The target is an antibiotic biosynthesis monooxygenase from Geothrix, or possibly one domain of it. Its binding site combines a largely hydrophobic helical surface with the exposed edge of a β-strand, and the binder is a 66-residue miniprotein.

Target sequence: MRPSPKSSVKVMSALLTARPEKQEEFLQTLQSLKHDIQQQSGCLECTIGQEASGGPEFFIFVVWKDLAHLEAHLDSEAFRILLGATSVLTAPAGFRFIAADSAFSPQGFLGRNRRAVS

Starting binder sequence: MKIENLIKLIKALVKLQDEVPIYFEIILGGGEVEPIKIKVKSDKMTEKEGEEFVEELIKEIEEEEQ

Here is the predicted structure of the unmutated complex.
């Protein structure tokens, strides 16, 4: 079956290394963003964490219900703040975008999304 | 590039993910919101085709600023 009634989920993730002198400010910014993002419609998961050592490395992992909800987030002030906060990073950061249900399975993956994970 | 144009580019790419099985990554440099590199990978698109598509998207977005 072509895409089943279930929409593909959209994932964004990044590993972010803040400048040490900005580490506390960056953490506070990420904590505020987590609160805002979690309340946005369609947010299935928002995980923000810091390396256990308390160092300047942070990660973010966000899952959206479908394309429309991710698009709304990309238009939000929260996303603009996230992009602006990268100004305190000490190294380049990759923001990765992954679609969980991209329909390229040789198994006719489209109608098979009822296993959600298959 | 301006943050608004970066957002438009990301929106175009995530929309493309519903059509073509791509992975993409926006690499931002420390210090400013300006992408250093945009990586697009797919089994259905050559690396050159991906690069050309991204370049065309950027041009189209920048022309809309006028």
């Amino acid at each position: 079956m072509r895409p089943s009634p279930k929409s593909s989920v959209k994932v964004m993730s990044a590993l972010l290394t803040a400048r040490p002198e900005k580490q506390e400010e960056f953490l506070q910014t990420l904590q505020s963003l987590k609160h805002d993002i979690q309340q946005q419609s369609g947010c299935l998961e928002c995980t923000i964490g810091q390396e256990a050592s308390g160092g300047p490395e942070f990660f973010i992992f966000v899952v959206w219900k479908d394309l429309a909800h991710l698009e709304a987030h990309l238009d939000s002030e929260a996303f603009r703040i996230l992009l602006g906060a990268t100004s305190v990073l000490t190294a380049p950061a990759g923001f990765r975008f992954i679609a969980a249900d991209s329909a390229f399975s040789p198994q006719g993956f489209l109608g098979r999304n009822r296993r959600a994970v298959s | 590039m301006k943050i608004e144009n970066l957002i438009k580019l990301i929106k175009a790419l995530v929309k493309l993910q519903d059509e073509v099985p791509i992975y993409f990554e926006i690499i931002l440099g420390g210090g400013e919101v300006e992408p250093i590199k945009i990586k697009v990978k797919s089994d259905k698109m050559t690396e050159k085709e991906g690069e050309e598509f991204v370049e065309e998207l950027i041009k189209e977005i920048e022309e809309e600023e006028q």

The binder's first helix lies against target L67, L70, L74, F79 and L83, with salt bridges to target K10, D75 and R80. Its first strand pairs with the target backbone at A93, F95 and F97. Below, residues numbered 67 or higher are the target's, and lower numbers are the binder's unless marked otherwise. All structures and effects come from comparing computed models, and none has been measured.

Round 1 tests E25→T + G30→E, and the modelled interaction gets much weaker. E25, in the first strand, originally forms a salt bridge with R96, which a short, neutral threonine cannot supply. Loop residue G30 only grazes the target, and glutamate may crowd it. The mutant has no reliable placement, so both explanations are tentative.

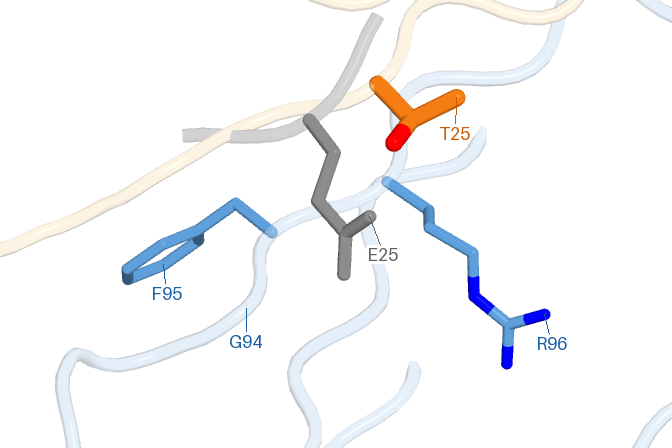
E25→T beside target G94, F95 and R96, with the old side chain gray, the new one orange and target residues blue. Only one of the repeated predictions is pictured each time, with dashes for its possible hydrogen bonds; the discussion ignores those that don't recur across predictions.

In round 2, K11→E + D18→P + E25→N comes out far behind in the prediction. These positions previously formed salt bridges with target D75, K10 and R96, respectively. The binder can no longer be placed with confidence, but the lost charge pairs and a proline in the helix are plausible causes.

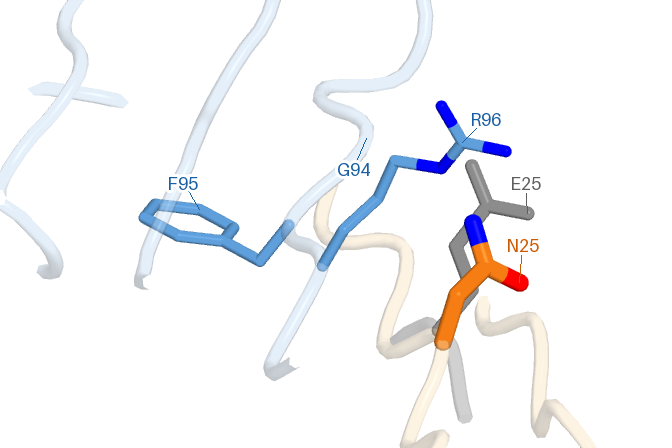
E25→N with target G94, F95 and R96.

With I26→F + I27→P + L28→K in round 3, the modelled interaction gets weaker. The backbone hydrogen bonds from I26 to F95 and from L28 to A93 disappear. The binder shifts, bringing F26 against L83 and S87, while P27 and K28 make no lasting contact. Proline lacks a backbone NH and may disrupt the strand, and new pairing with F97 and A99 apparently does not compensate.

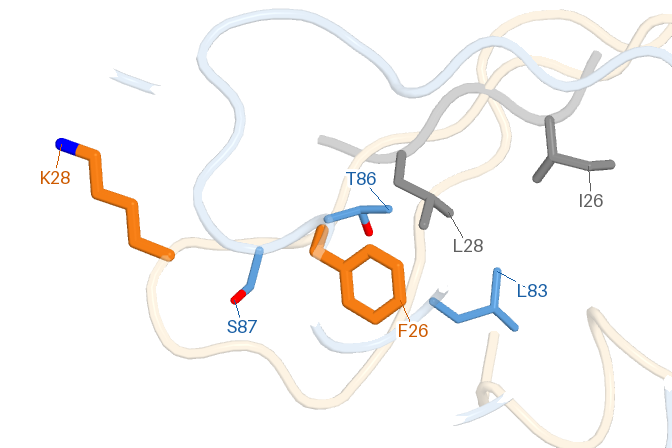
I26→F and L28→K near target L83, T86 and S87, with the old binder superposed on the new pose.

Round 4, D18→N + P21→K, leaves the prediction about level, and neither mutation is kept. Near the helix end, N18 replaces the salt bridge to target K10 with a hydrogen bond and touches L67. Loop position 21 stays clear of the target. A neutral polar partner seems sufficient for that lysine.

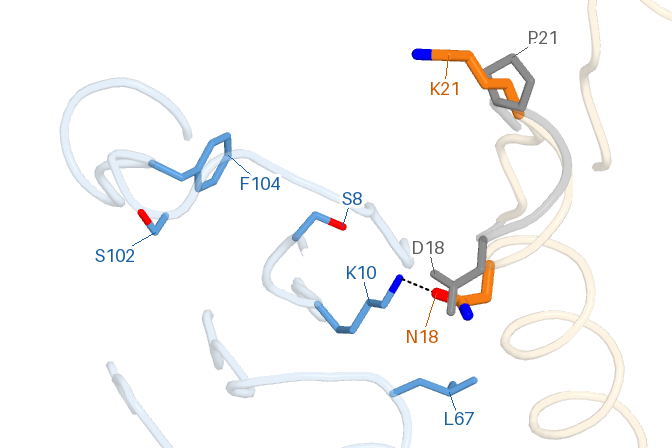
D18→N and P21→K with target S8, K10, L67, S102 and F104.

D18→P + E25→Q + G31→L makes the modelled interaction much weaker in round 5. P18 loses target K10, Q25 loses R96, and L31 gives up the loop's backbone hydrogen bond to S87. Glutamine retains glutamate's length, hinting that charge matters at 25, although the other losses could also account for the result.

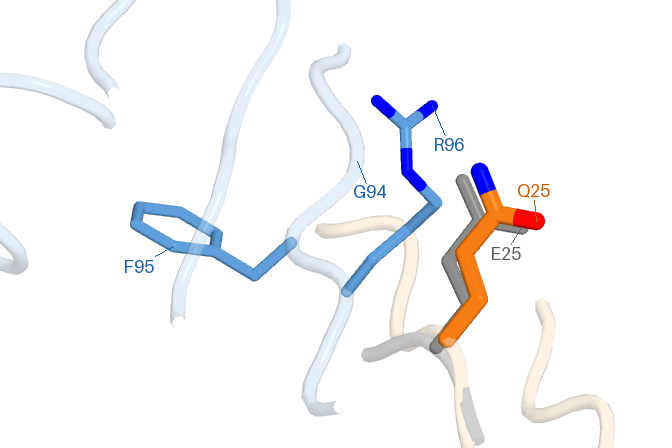
E25→Q alongside target G94, F95 and R96.

Round 6 combines I3→K + I7→K + F24→Y and falls far behind in the prediction. The two helix isoleucines had covered a patch including L74, F79 and L83, while F24 lay against F97. No dependable binding geometry emerges. Lysines probably suit this hydrophobic patch poorly, especially with R80 nearby.

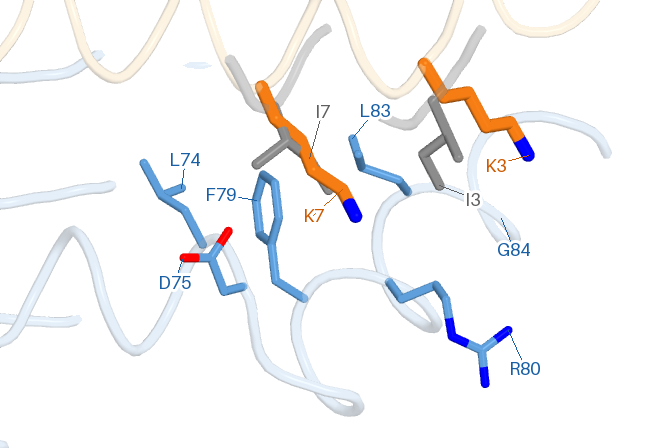
I7→K and I3→K with target L74, D75, F79, R80, L83 and G84.

For I10→V + D18→H + I27→L in round 7, the modelled interaction is essentially unchanged, and the starting sequence remains the working design. The smaller V10 keeps L74 and F97 but loses F79. H18 hydrogen-bonds to target K10 and touches L67, much as asparagine did, and position 27 remains peripheral.

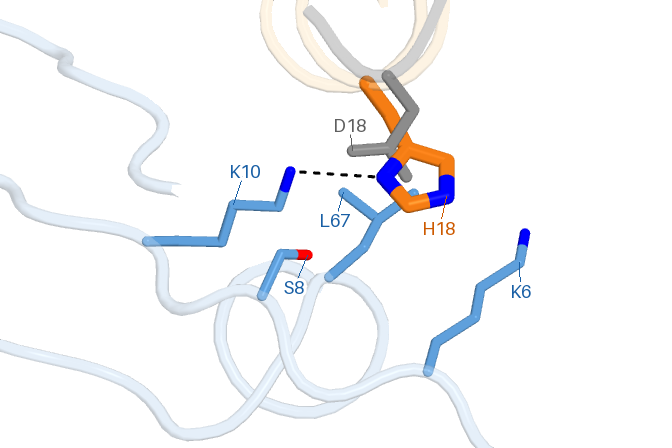
D18→H among target K6, S8, K10 and L67.

In round 8, Y23→I + E32→G comes out ahead in the prediction and becomes the working design. I23 rests against R96 and I98 as the tyrosine did, but without its hydrogen bond to R96. Loop position 32 only brushes the target before and after. The β-branched isoleucine may favor the strand, or glycine may relax the loop, but the contacts show no clear gain.

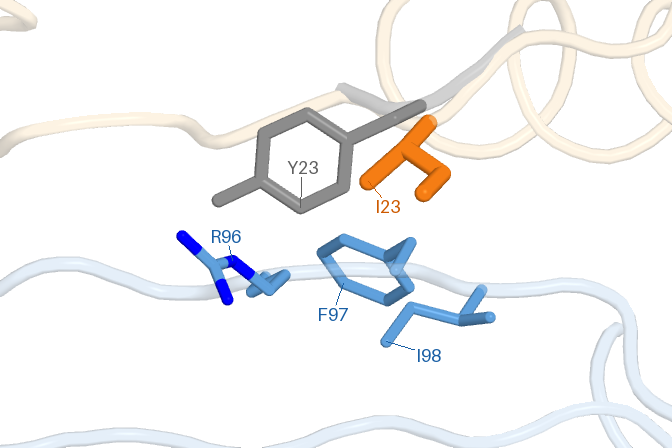
Y23→I against target R96, F97 and I98.

Round 9 introduces P35→D + K41→Y + G50→A, and the modelled interaction gets stronger, so all three are carried forward. They sit in the second strand, a loop and the second helix, and none engages the target. Elsewhere, E34 gains contact with P92 and L28 loses F95. The benefit may be indirect, since proline is generally poor in strands and alanine suits helices better than glycine.

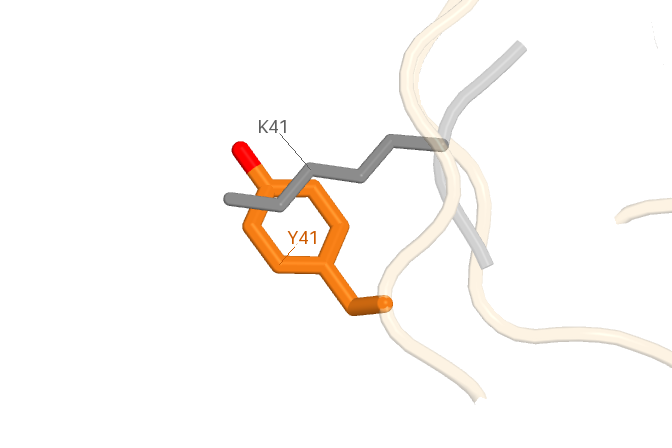
K41→Y, with the old binder superposed on the new pose and no target residue close enough to draw.

K11→P + I22→Y, in round 10, comes out behind the working design in the prediction. P11 touches E71 and L74 but cannot retain the salt bridge to D75, while Y22 stays off the interface. Both I7 and I10 lose F79, consistent with proline distorting the helix.

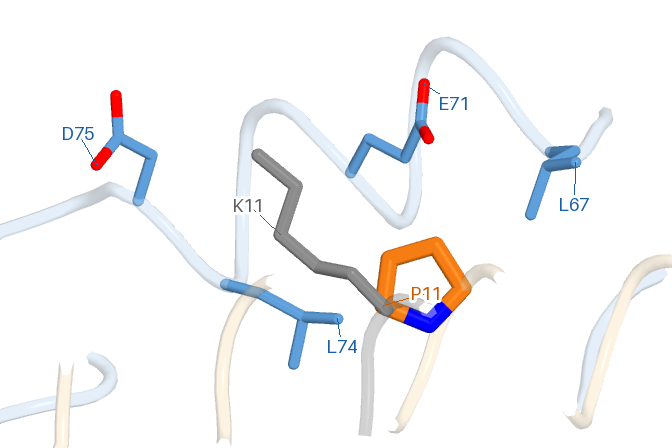
K11→P near target L67, E71, L74 and D75.

The mutations of round 11 are I10→L + I26→D + L28→E, and the modelled interaction gets far weaker. L10 keeps F79 and F97 but loses L74, and D26 retains the backbone bond to F95. E28 loses the leucine's contacts with L83 and T86 and its backbone bond to A93. Carboxylates beside this largely nonpolar surface are a likely cost.

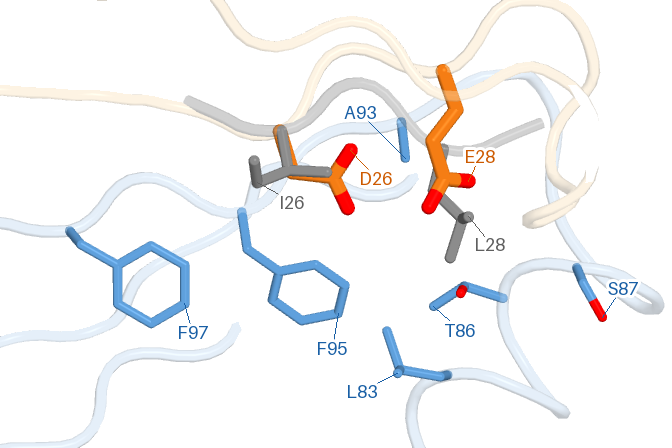
L28→E and I26→D with target L83, T86, S87, A93, F95 and F97.

In round 12, F24→Y + E34→Q lands far behind in the prediction. Y24 keeps its backbone bond to F97 but no longer packs against that residue, whereas Q34 preserves the contact with P92. This suggests that the added hydroxyl fits poorly, although the tyrosine is not tested alone.

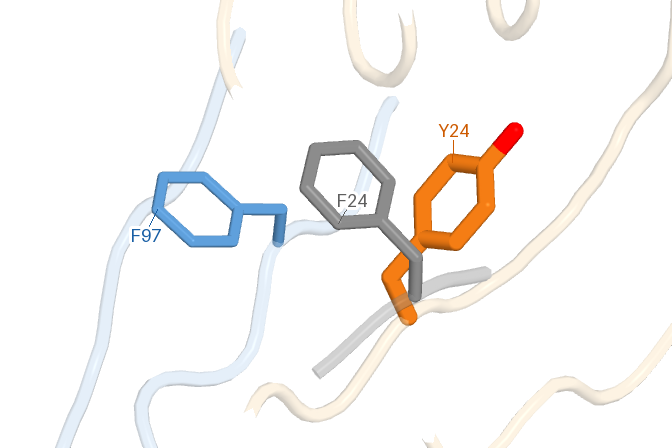
F24→Y next to target F97.

With L16→F + F53→Y + E65→N, round 13 gives a stronger modelled interaction and a new working design. Position 16 is in the first helix, and the others are in the second. None has a persistent target contact before or after, so the interface does not explain the gain.

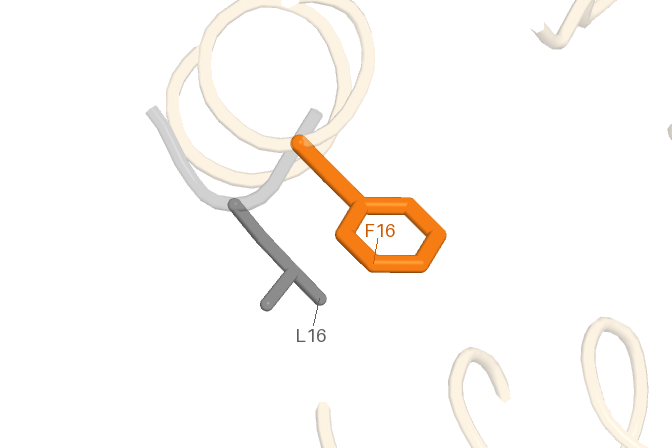
L16→F, with no target residue near enough to be shown.

Round 14 applies F24→Q + I27→Q + G29→T, which greatly weakens the modelled interaction. Q24 retains both backbone and side-chain contact with F97, and positions 27 and 29 remain marginal. However, I23 loses R96, and E25 loses its packing against G94 and F95. A polar amide may substitute poorly for the phenyl ring and loosen the neighboring strand.

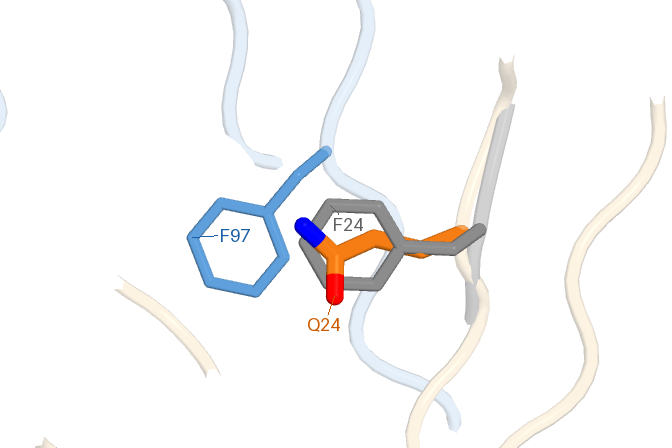
F24→Q beside target F97.

V14→E + F24→S + I26→Y comes out far behind in the round 15 prediction. E14 gains a salt bridge to target K10 but abandons the valine's contacts with L67, L70 and F97. S24 loses its hold on F97, which Y26 now touches. The binder shifts and the E4 salt bridge to R80 breaks, suggesting that the new charge pair cannot replace the hydrophobic fit.

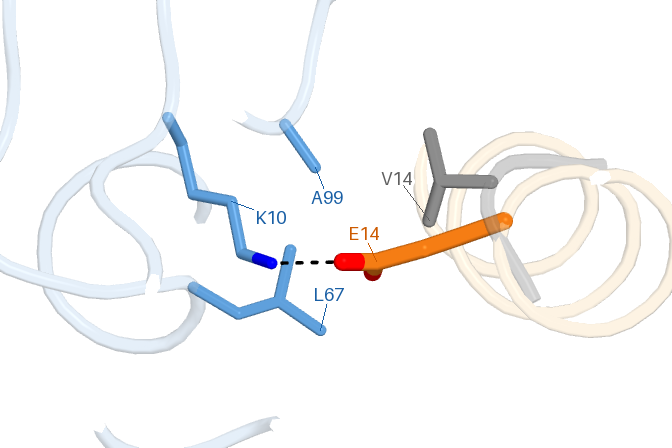
V14→E with target K10, L67 and A99, the old binder superposed on the new pose.

In round 16, Q17→K + E25→K leaves the modelled interaction much weaker. At the helix end, K17 loses the glutamine's hydrogen bond to the F97 backbone and its contact with A99. K25 only skims the target strand and puts a positive charge where R96 had an acidic partner, which is probably unfavorable.

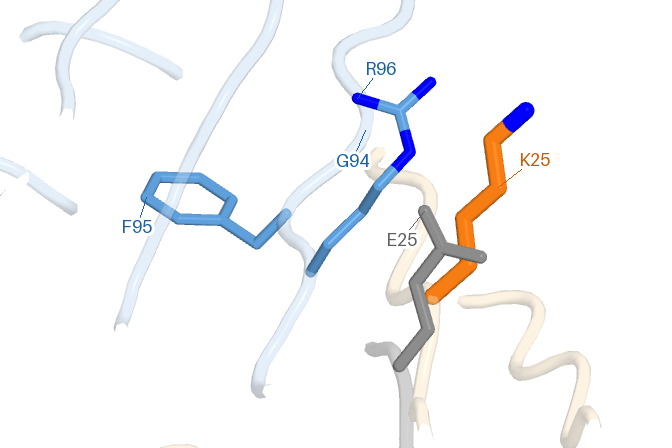
E25→K near target G94, F95 and R96.

Round 17, I23→V + V40→Q + Y41→D, comes out behind in the prediction. V23 still meets R96 and I98, and positions 40 and 41 remain away from the target. The contacts offer little explanation, though a smaller side chain at 23 or a less stable second strand could contribute.

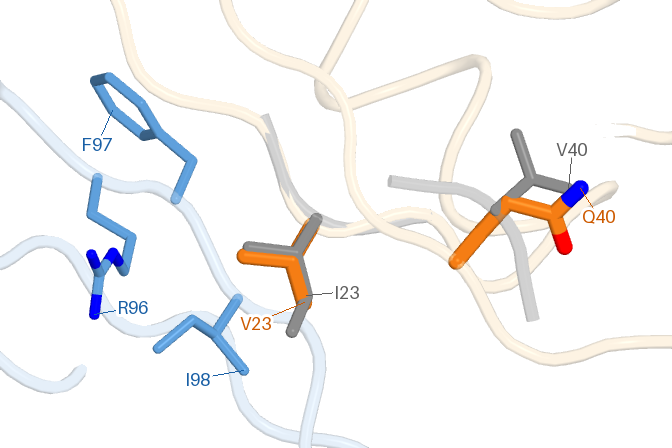
I23→V and V40→Q with target R96, F97 and I98.

Round 18 tests K11→Q + I22→L + E25→R, and the modelled interaction gets much weaker. Q11 exchanges the D75 salt bridge for a hydrogen bond, and position 22 still only grazes F97. R25 sits close to R96, replacing an attraction with a likely repulsion, and I23 loses its contact with that arginine.

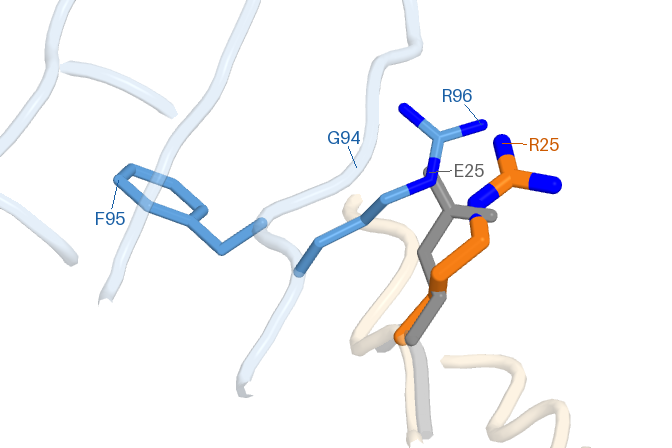
E25→R with target G94, F95 and R96.

The best design is the one from round 13, which comes out far ahead of the start in the prediction. It carries L16→F + Y23→I + E32→G + P35→D + K41→Y + G50→A + F53→Y + E65→N.

Final binder sequence: MKIENLIKLIKALVKFQDEVPIIFEIILGGGGVEDIKIKVYSDKMTEKEAEEYVEELIKEIEEENQ

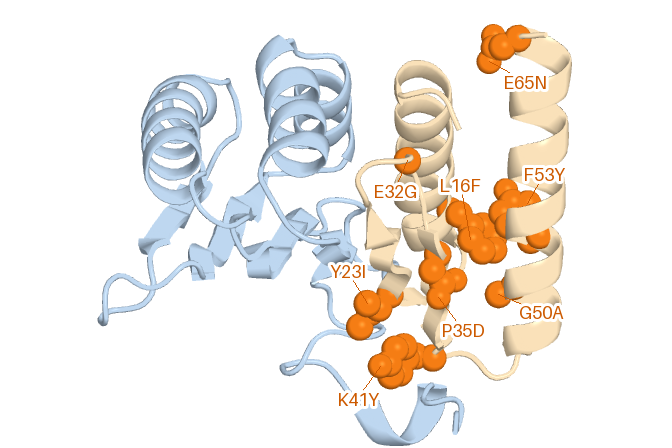
The final complex, with the target pale blue, the binder pale orange and side chains that differ from the start as orange spheres.

For this target, the predictions favor a hydrophobic helix face beside a strand that pairs with the target's edge. Binder positions 3, 7, 10 and 14 call for aliphatic side chains to cover L67, L70, L74, F79, L83 and F97. Positions 24, 26 and 28 supply the backbone hydrogen bonds, and fare best as phenylalanine, isoleucine and leucine. Isoleucine at 23 suits R96 and I98.

Around this core, the favored polar pairs are E25 with R96, K11 with D75, E4 with R80, and Q17 with the F97 backbone. Position 18 appears to accept aspartate, asparagine or histidine opposite target K10. The predictions argue against replacing E25 or F24, adding charge to the hydrophobic core, and introducing proline into the binding helix or strand. Because every round changes several residues, these individual preferences are inferences. The modelled gains all come with the core interface preserved, and most retained mutations lie outside it.